# Side-chain replacements in a nanobody against a DUF968 domain-containing protein

The nanobody covers a patch of a DUF968 domain-containing protein where a loop rich in small and nonpolar residues lies beside a helix bearing methionines and basic side chains.

Target sequence: MRDAKRLATIRKLPCVMCGRTPVDAAHSNQGAHNKGMGLKACDSKTIPLCRQHHIEYDQLLTMTREQAVIWFDKMLEKTDRMLNLKDEEVF

Starting nanobody: QVQLQESGGGLVQPGGSLRLSCAASGFTLGIDFLSWVRQAPGEGREWVSTINLDMDNTYYADSVEGRFTIARDNVKNTLYLLMDSLKSDDTAVYYCARKVIRSGGIVPEYWGQGTQVTVSS

The two are predicted to dock like this:
Amino acid sequence: MRDAKRLATIRKLPCVMCGRTPVDAAHSNQGAHNKGMGLKACDSKTIPLCRQHHIEYDQLLTMTREQAVIWFDKMLEKTDRMLNLKDEEVF
Amino acid sequence: QVQLQESGGGLVQPGGSLRLSCAASGFTLGIDFLSWVRQAPGEGREWVSTINLDMDNTYYADSVEGRFTIARDNVKNTLYLLMDSLKSDDTAVYYCARKVIRSGGIVPEYWGQGTQVTVSS
């Protein structure tokens, strides 16, 4: 699924890990479907990562592949909370 | 209104230690990032450390990793930077900063006035 609006919004967010900017809209690339995955995952599965953390994720510098899959899902959950925030605290 | 006030800076000898504090008011529960950023004379601002409040994870610039520790006291709404093994290169004004995530990808950023740290022999 493509979602250019999501990607544009993600690019405005700070890194989901360290809060630095600028960020990439990083797609999952360490999941169970890595083999046979010439295609990127859906744009609904993207997180904001600064260059350092994006490289560390892509190259598995800090995690095993299995750890990275679990970690990405946690970061995705946080990213979705960032994107679905509402200004309800005004009420 | 979000307000940040740093304290704890001063003059220290190389190898010494300091603890910086950032008192905060107006914090709301949410997906926030609290950071220390420093600026040496005649240089741009350099990111030092971040705590990710939602996940209680900490991150450090390579230049300070292993020497500095960021921590937060949730009861007092105070951010700390514990600095050990200080070097002359650590001389700078240290700012605490907060990024607050709002709806629509709007990320306002708030800064304190800074506290001077001077490391000299």

All structures and binding outcomes here are predictions from modelled complexes, not measurements. Residues are numbered sequentially along each chain, not by an antibody scheme. Each design is compared with its parent, the best design so far.

## Phenylalanine in place of Ile101

Ile101, in the binder's CDR3 loop, rests against target Pro14, Met82 and Leu85. Phenylalanine here is predicted to be damaging, so isoleucine stays. No reliable pose emerges, but the ring may be too bulky for this nonpolar patch.

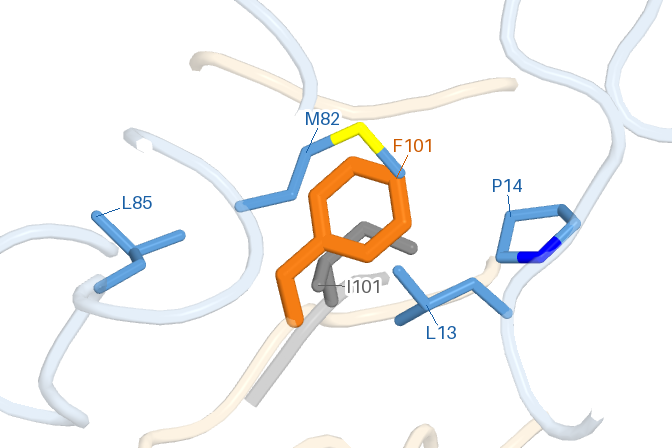
Phenylalanine (orange) in place of Ile101 (gray), with target Leu13, Pro14, Met82 and Leu85 (blue). In every panel, a dashed line is a polar contact in that particular model; the description keeps to bonds found in a majority of the models.

## Methionine in place of Ile101

Methionine offers the same nonpolar patch a flexible, unbranched chain. The replacement is predicted to be harmful and is dropped. Its contacts are uncertain, though the result suggests that length or shape matters as well as hydrophobicity.

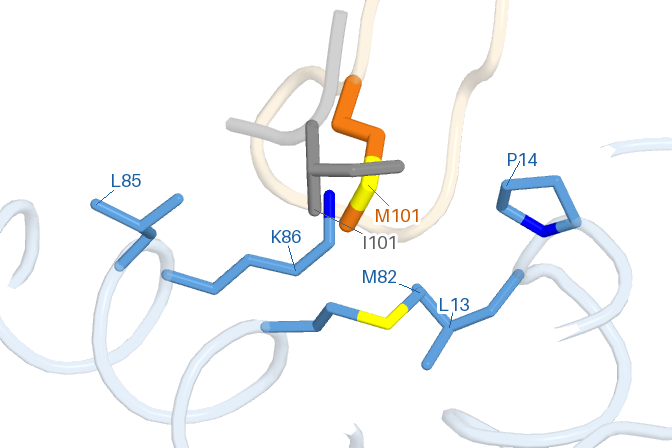
Methionine in place of Ile101, near target Pro14, Met82 and Leu85.

## Histidine in place of Lys99

Lys99 of CDR3 hydrogen-bonds to the backbone of target Gly19. Histidine is predicted to be severely damaging, and the parent stands. The design cannot be placed with confidence; a short ring probably lacks lysine's reach.

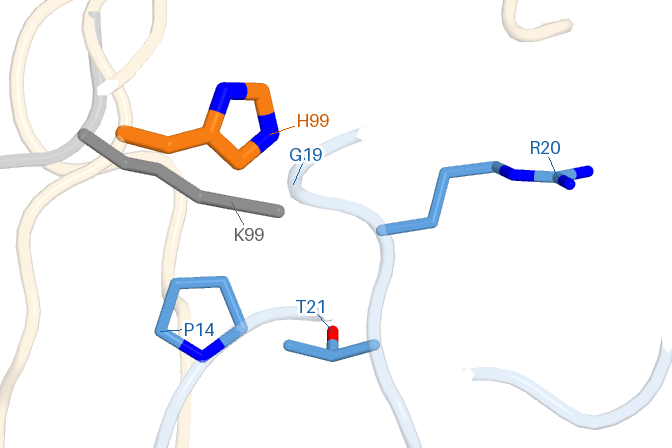
Histidine in place of Lys99, laid onto the parent's pose, near target Gly19 and Arg20.

## Asparagine in place of Arg102

The binder's Arg102, also in CDR3, forms a salt bridge with target Glu89. Asparagine is predicted to be harmful, so arginine remains. The pose is unresolved, but losing the charge pair is a plausible cause.

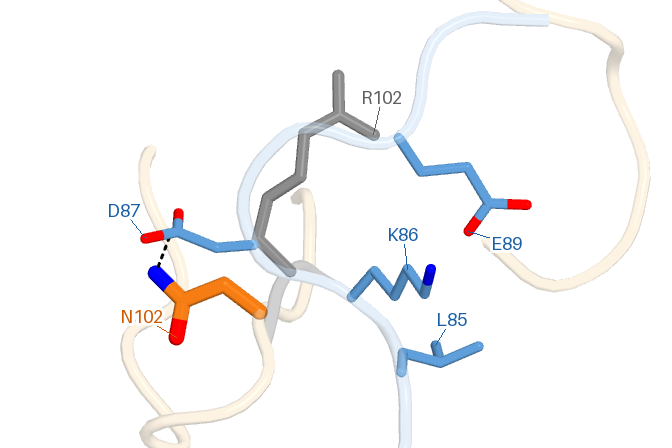
Asparagine in place of Arg102, near target Asp87 and Glu89.

## Tryptophan in place of Arg102

Here a large aromatic ring replaces the arginine that pairs with target Glu89. This design is set aside because the change is predicted to be damaging. No dependable contacts can be read, and bulk apparently does not make up for positive charge.

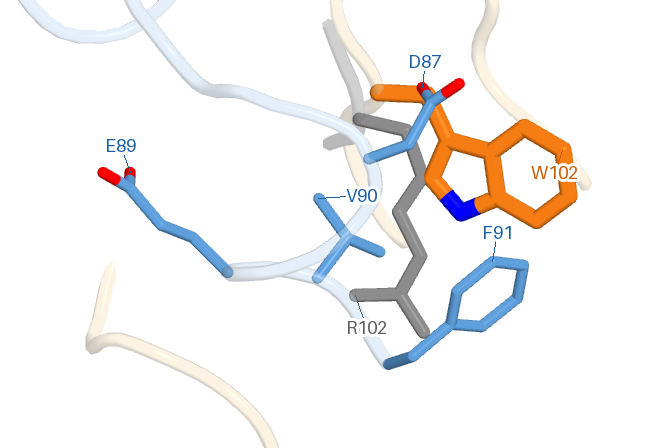
Tryptophan in place of Arg102, near target Glu89, Val90 and Phe91.

## Glutamate in place of Leu29

Leu29 in CDR1 only grazes target Glu89. Glutamate is predicted to be harmful and is not kept. The geometry is uncertain, though the target's acidic tail might repel another negative charge.

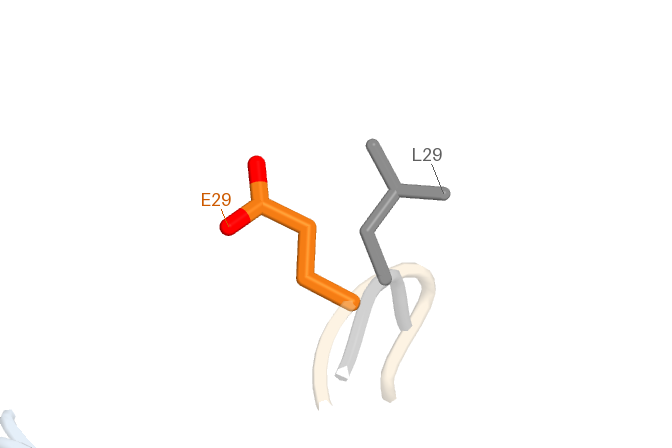
Glutamate in place of Leu29, with no target residue close enough to draw.

## Arginine in place of Asn52

Asn52 in CDR2 hydrogen-bonds to target Lys78 and the backbone of target Val16 and Met17. Arginine is predicted to be very harmful, leaving the parent unchanged. No convincing complex results, perhaps because a long cation is both crowded and repelled beside that lysine.

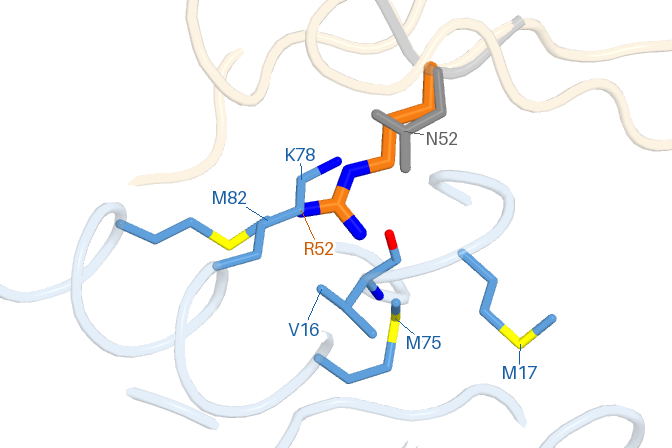
Arginine in place of Asn52, laid onto the parent's pose, near target Val16, Met17 and Lys78.

## Aspartate in place of Leu29

Aspartate puts a short acid where leucine brushes target Glu89. It is predicted to be damaging, and leucine stays. Its placement is unreliable, but repulsion from the target's tail would fit both acidic replacements.

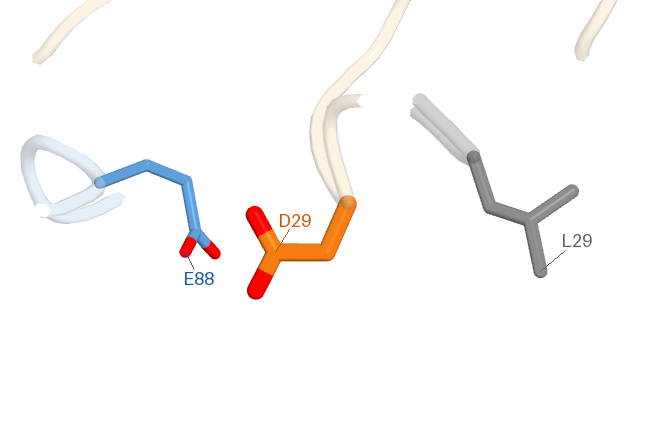
Aspartate in place of Leu29, near target Glu88.

## Glutamine in place of Val107

Val107 of CDR3 lies against target Leu13 and Pro14. With glutamine predicted to be harmful, valine is retained. The new contacts are unclear; a longer, polar chain may suit this nonpolar spot poorly.

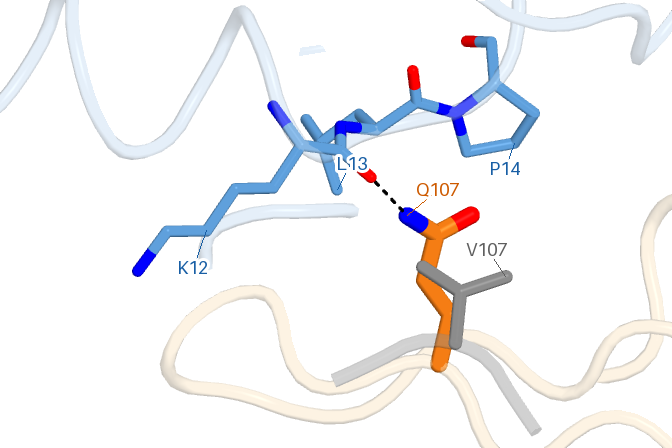
Glutamine in place of Val107, near target Lys12, Leu13 and Pro14.

## Phenylalanine in place of Val107

Phenylalanine enlarges the side chain facing target Leu13 and Pro14 while keeping it nonpolar. The change is predicted to be damaging and is discarded. Although no trustworthy pose is available, this points toward a limit on size.

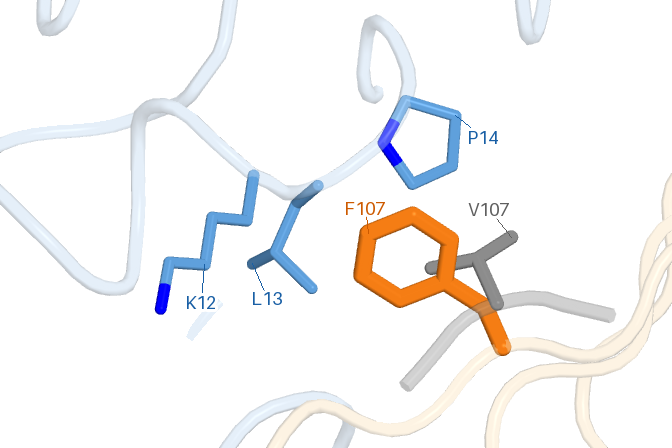
Phenylalanine in place of Val107, near target Lys12, Leu13 and Pro14.

## Phenylalanine in place of Thr50

Thr50 in CDR2 touches target Cys18 and hydrogen-bonds to its backbone. Phenylalanine is predicted to be harmful, so the parent holds. The arrangement is in doubt, but the ring cannot make threonine's hydrogen bond and may crowd the target loop.

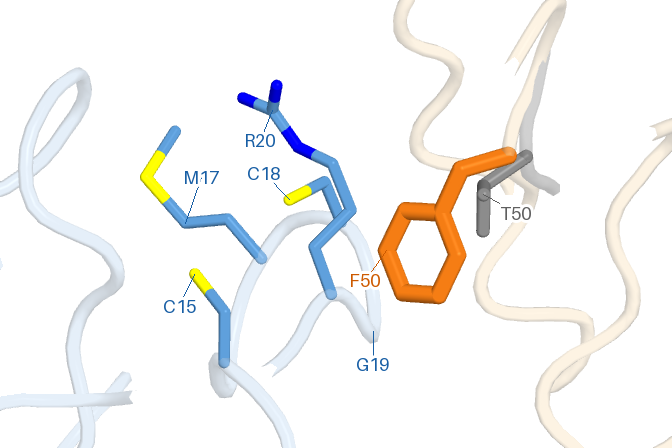
Phenylalanine in place of Thr50, laid onto the parent's pose, near target Met17, Cys18 and Gly19.

## Tyrosine in place of Phe33

Phe33 of CDR1 sits among target Pro14, Val16, Cys18, Gly19 and Met82. Tyrosine is predicted to be advantageous, and this design becomes the parent.

The ring keeps its contacts with the target loop, though not with Met82, and gains hydrogen bonds to target Lys78 and the backbone of target Cys15 and Val16. The added hydroxyl probably satisfies polar groups that phenylalanine could only cover.

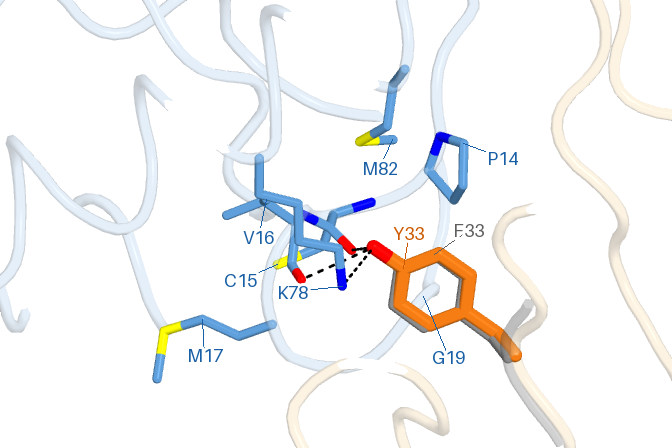
Tyrosine in place of Phe33, near target Cys15, Val16 and Lys78.

## Tryptophan in place of Ile31

Ile31 in CDR1 leans on target Arg81 and Met82. Tryptophan is predicted to be tolerated, with no clear gain, and is not carried forward.

It touches target Arg81 and Phe91. Binder Ile101 gains packing and a backbone hydrogen bond with that phenylalanine, and binder Tyr33 meets target Met82, while binder Met55 loses target Lys78. These shifts may offset one another.

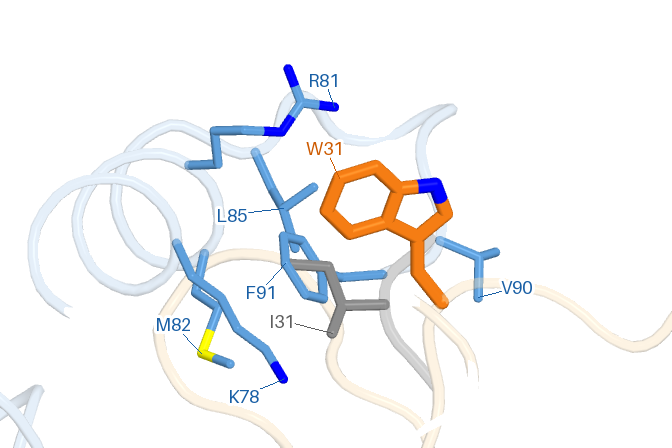
Tryptophan in place of Ile31, near target Arg81, Met82 and Phe91.

## Tyrosine in place of Val107

A hydroxyl-bearing ring replaces the valine beside target Leu13 and Pro14. It is predicted to be severely damaging, so valine stays. The pose is unsettled, but glutamine, phenylalanine and tyrosine together suggest that there is little spare room.

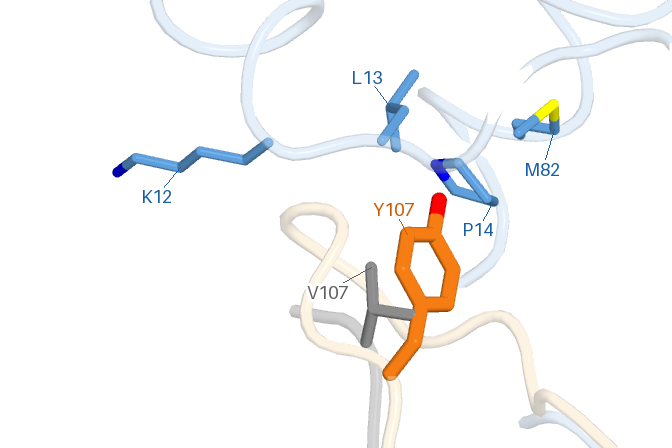
Tyrosine in place of Val107, near target Leu13, Pro14 and Met82.

## Aspartate in place of Asn52

Aspartate has nearly the shape of the asparagine that bonds to target Val16, Met17 and Lys78, but carries a negative charge. The replacement is predicted to be highly advantageous and joins Tyr33 in the new parent.

Asp52 trades the earlier hydrogen bonds for a salt bridge with target Lys78. Nearby, binder Tyr33 gains contact with target Met17 but loses target Pro14 and its bond to the Cys15 backbone. Pairing charges without adding bulk likely outweighs those losses.

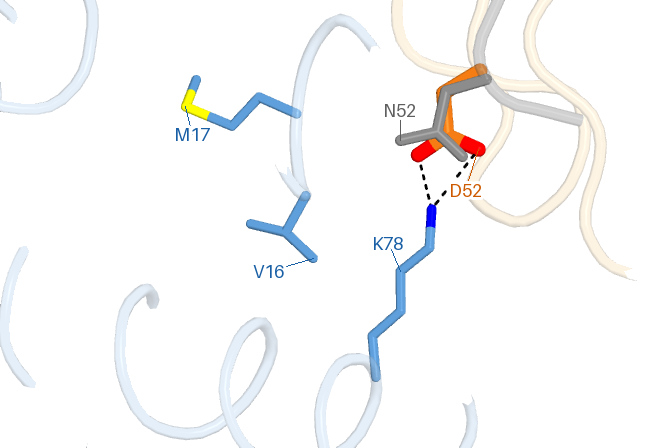
Aspartate in place of Asn52, near target Val16, Met17 and Lys78.

## Asparagine in place of Lys99

This design shortens the side chain that reaches the backbone of target Gly19. Asparagine is predicted to be very harmful, and lysine is kept. No firm pose is found; as with histidine, lost reach or charge may be responsible.

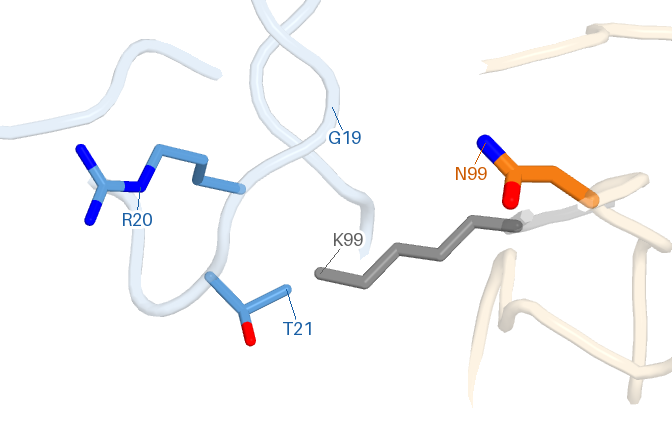
Asparagine in place of Lys99, near target Gly19, Arg20 and Thr21.

## Tryptophan in place of Asp52

The parent's Asp52 pairs with target Lys78. Tryptophan is predicted to be strongly damaging, so aspartate remains.

The ring lies against target Val16, Lys78 and Met82 and hydrogen-bonds to the Val16 backbone. However, the salt bridge is gone and, among other shifts, binder Tyr33 and Asp54 lose their respective hydrogen bond and packing with target Lys78. Extra packing seems a poor exchange for the polar network around that lysine.

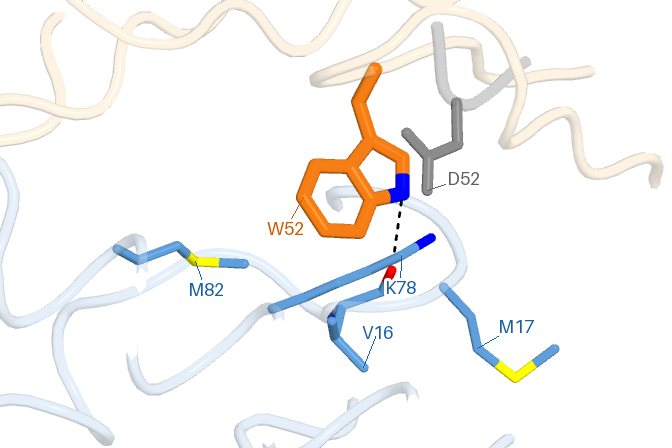
Tryptophan in place of Asp52, near target Val16, Lys78 and Met82.

## Phenylalanine in place of Leu29

In this parent, Leu29 has no consistent contact with the target. Phenylalanine is predicted to be harmless but no real improvement, and leucine is retained. The ring reaches target Asp87, a peripheral contact that probably contributes little.

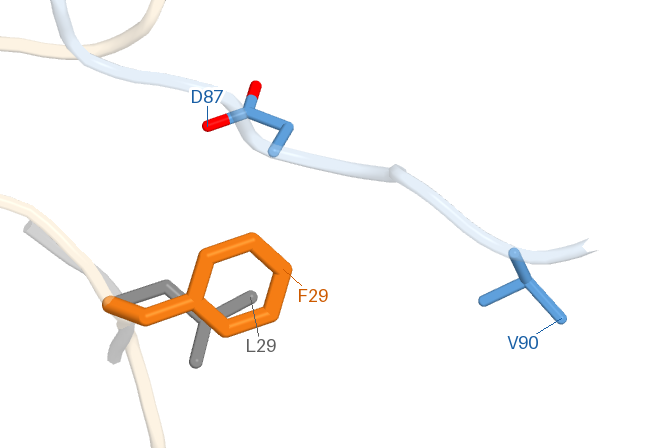
Phenylalanine in place of Leu29, near target Asp87 and Val90.

## Valine in place of Ile101

Valine trims one carbon from the side chain resting on target Pro14, Met82 and Leu85. The replacement is predicted to be helpful and is carried forward.

Val101 touches the same residues, while binder Asp54 loses a salt bridge to target Lys78, so the contacts do not explain the gain. A compact, branched chain may simply fit more easily, consistent with the results for phenylalanine and methionine.

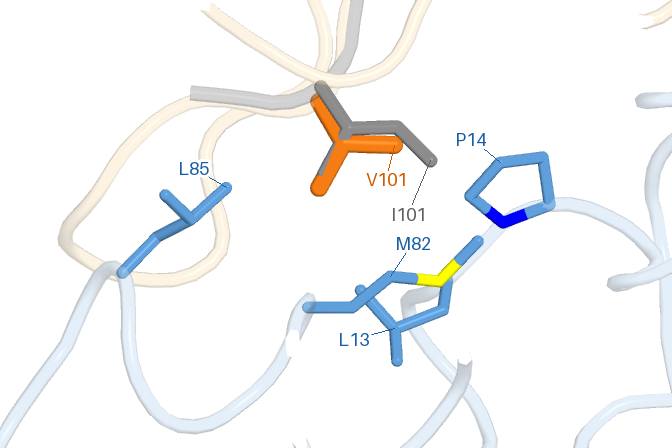
Valine in place of Ile101, near target Pro14, Met82 and Leu85.

## Tyr33, Asp52 and Val101 together

The best design has tyrosine in place of Phe33, aspartate in place of Asn52 and valine in place of Ile101. Relative to the start, the combination is predicted to be highly advantageous, and its interface is modelled with confidence.

Final nanobody: QVQLQESGGGLVQPGGSLRLSCAASGFTLGIDYLSWVRQAPGEGREWVSTIDLDMDNTYYADSVEGRFTIARDNVKNTLYLLMDSLKSDDTAVYYCARKVVRSGGIVPEYWGQGTQVTVSS

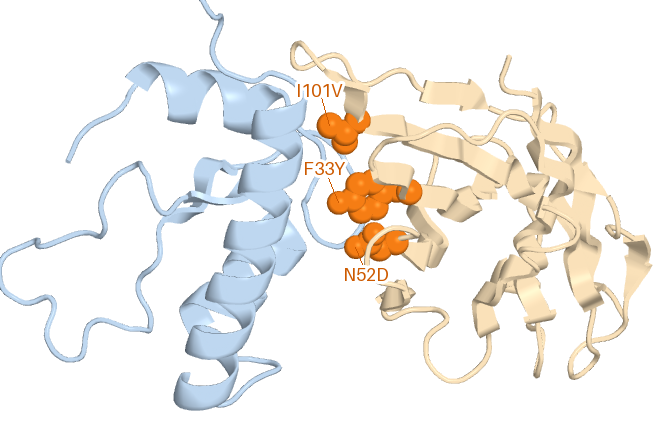
The final complex, with the target pale blue, the binder pale orange and the replaced side chains as orange spheres.

## What this target wants from a binder

The predictions favor polar partners around target Lys78: a short acid at binder position 52, and a tyrosine at 33 that also bonds to the target loop's backbone. Binder Thr50 and the long, charged Lys99 hold that backbone at Cys18 and Gly19. Small, branched, nonpolar residues are favored at binder positions 101 and 107, beside target Pro14.

Binder Trp47 and Tyr59 add packing on the loop, and Asp54 and Met55 meet the helix, though none of these is varied here. Arginine is preferred to the neutral residues tried at binder position 102, although its salt bridge is absent from the final model.

Aromatic rings appear tolerated, without benefit, at binder positions 29 and 31. The predictions argue against acids at 29, shorter side chains at 99, and added bulk at 50, 52, 101 or 107.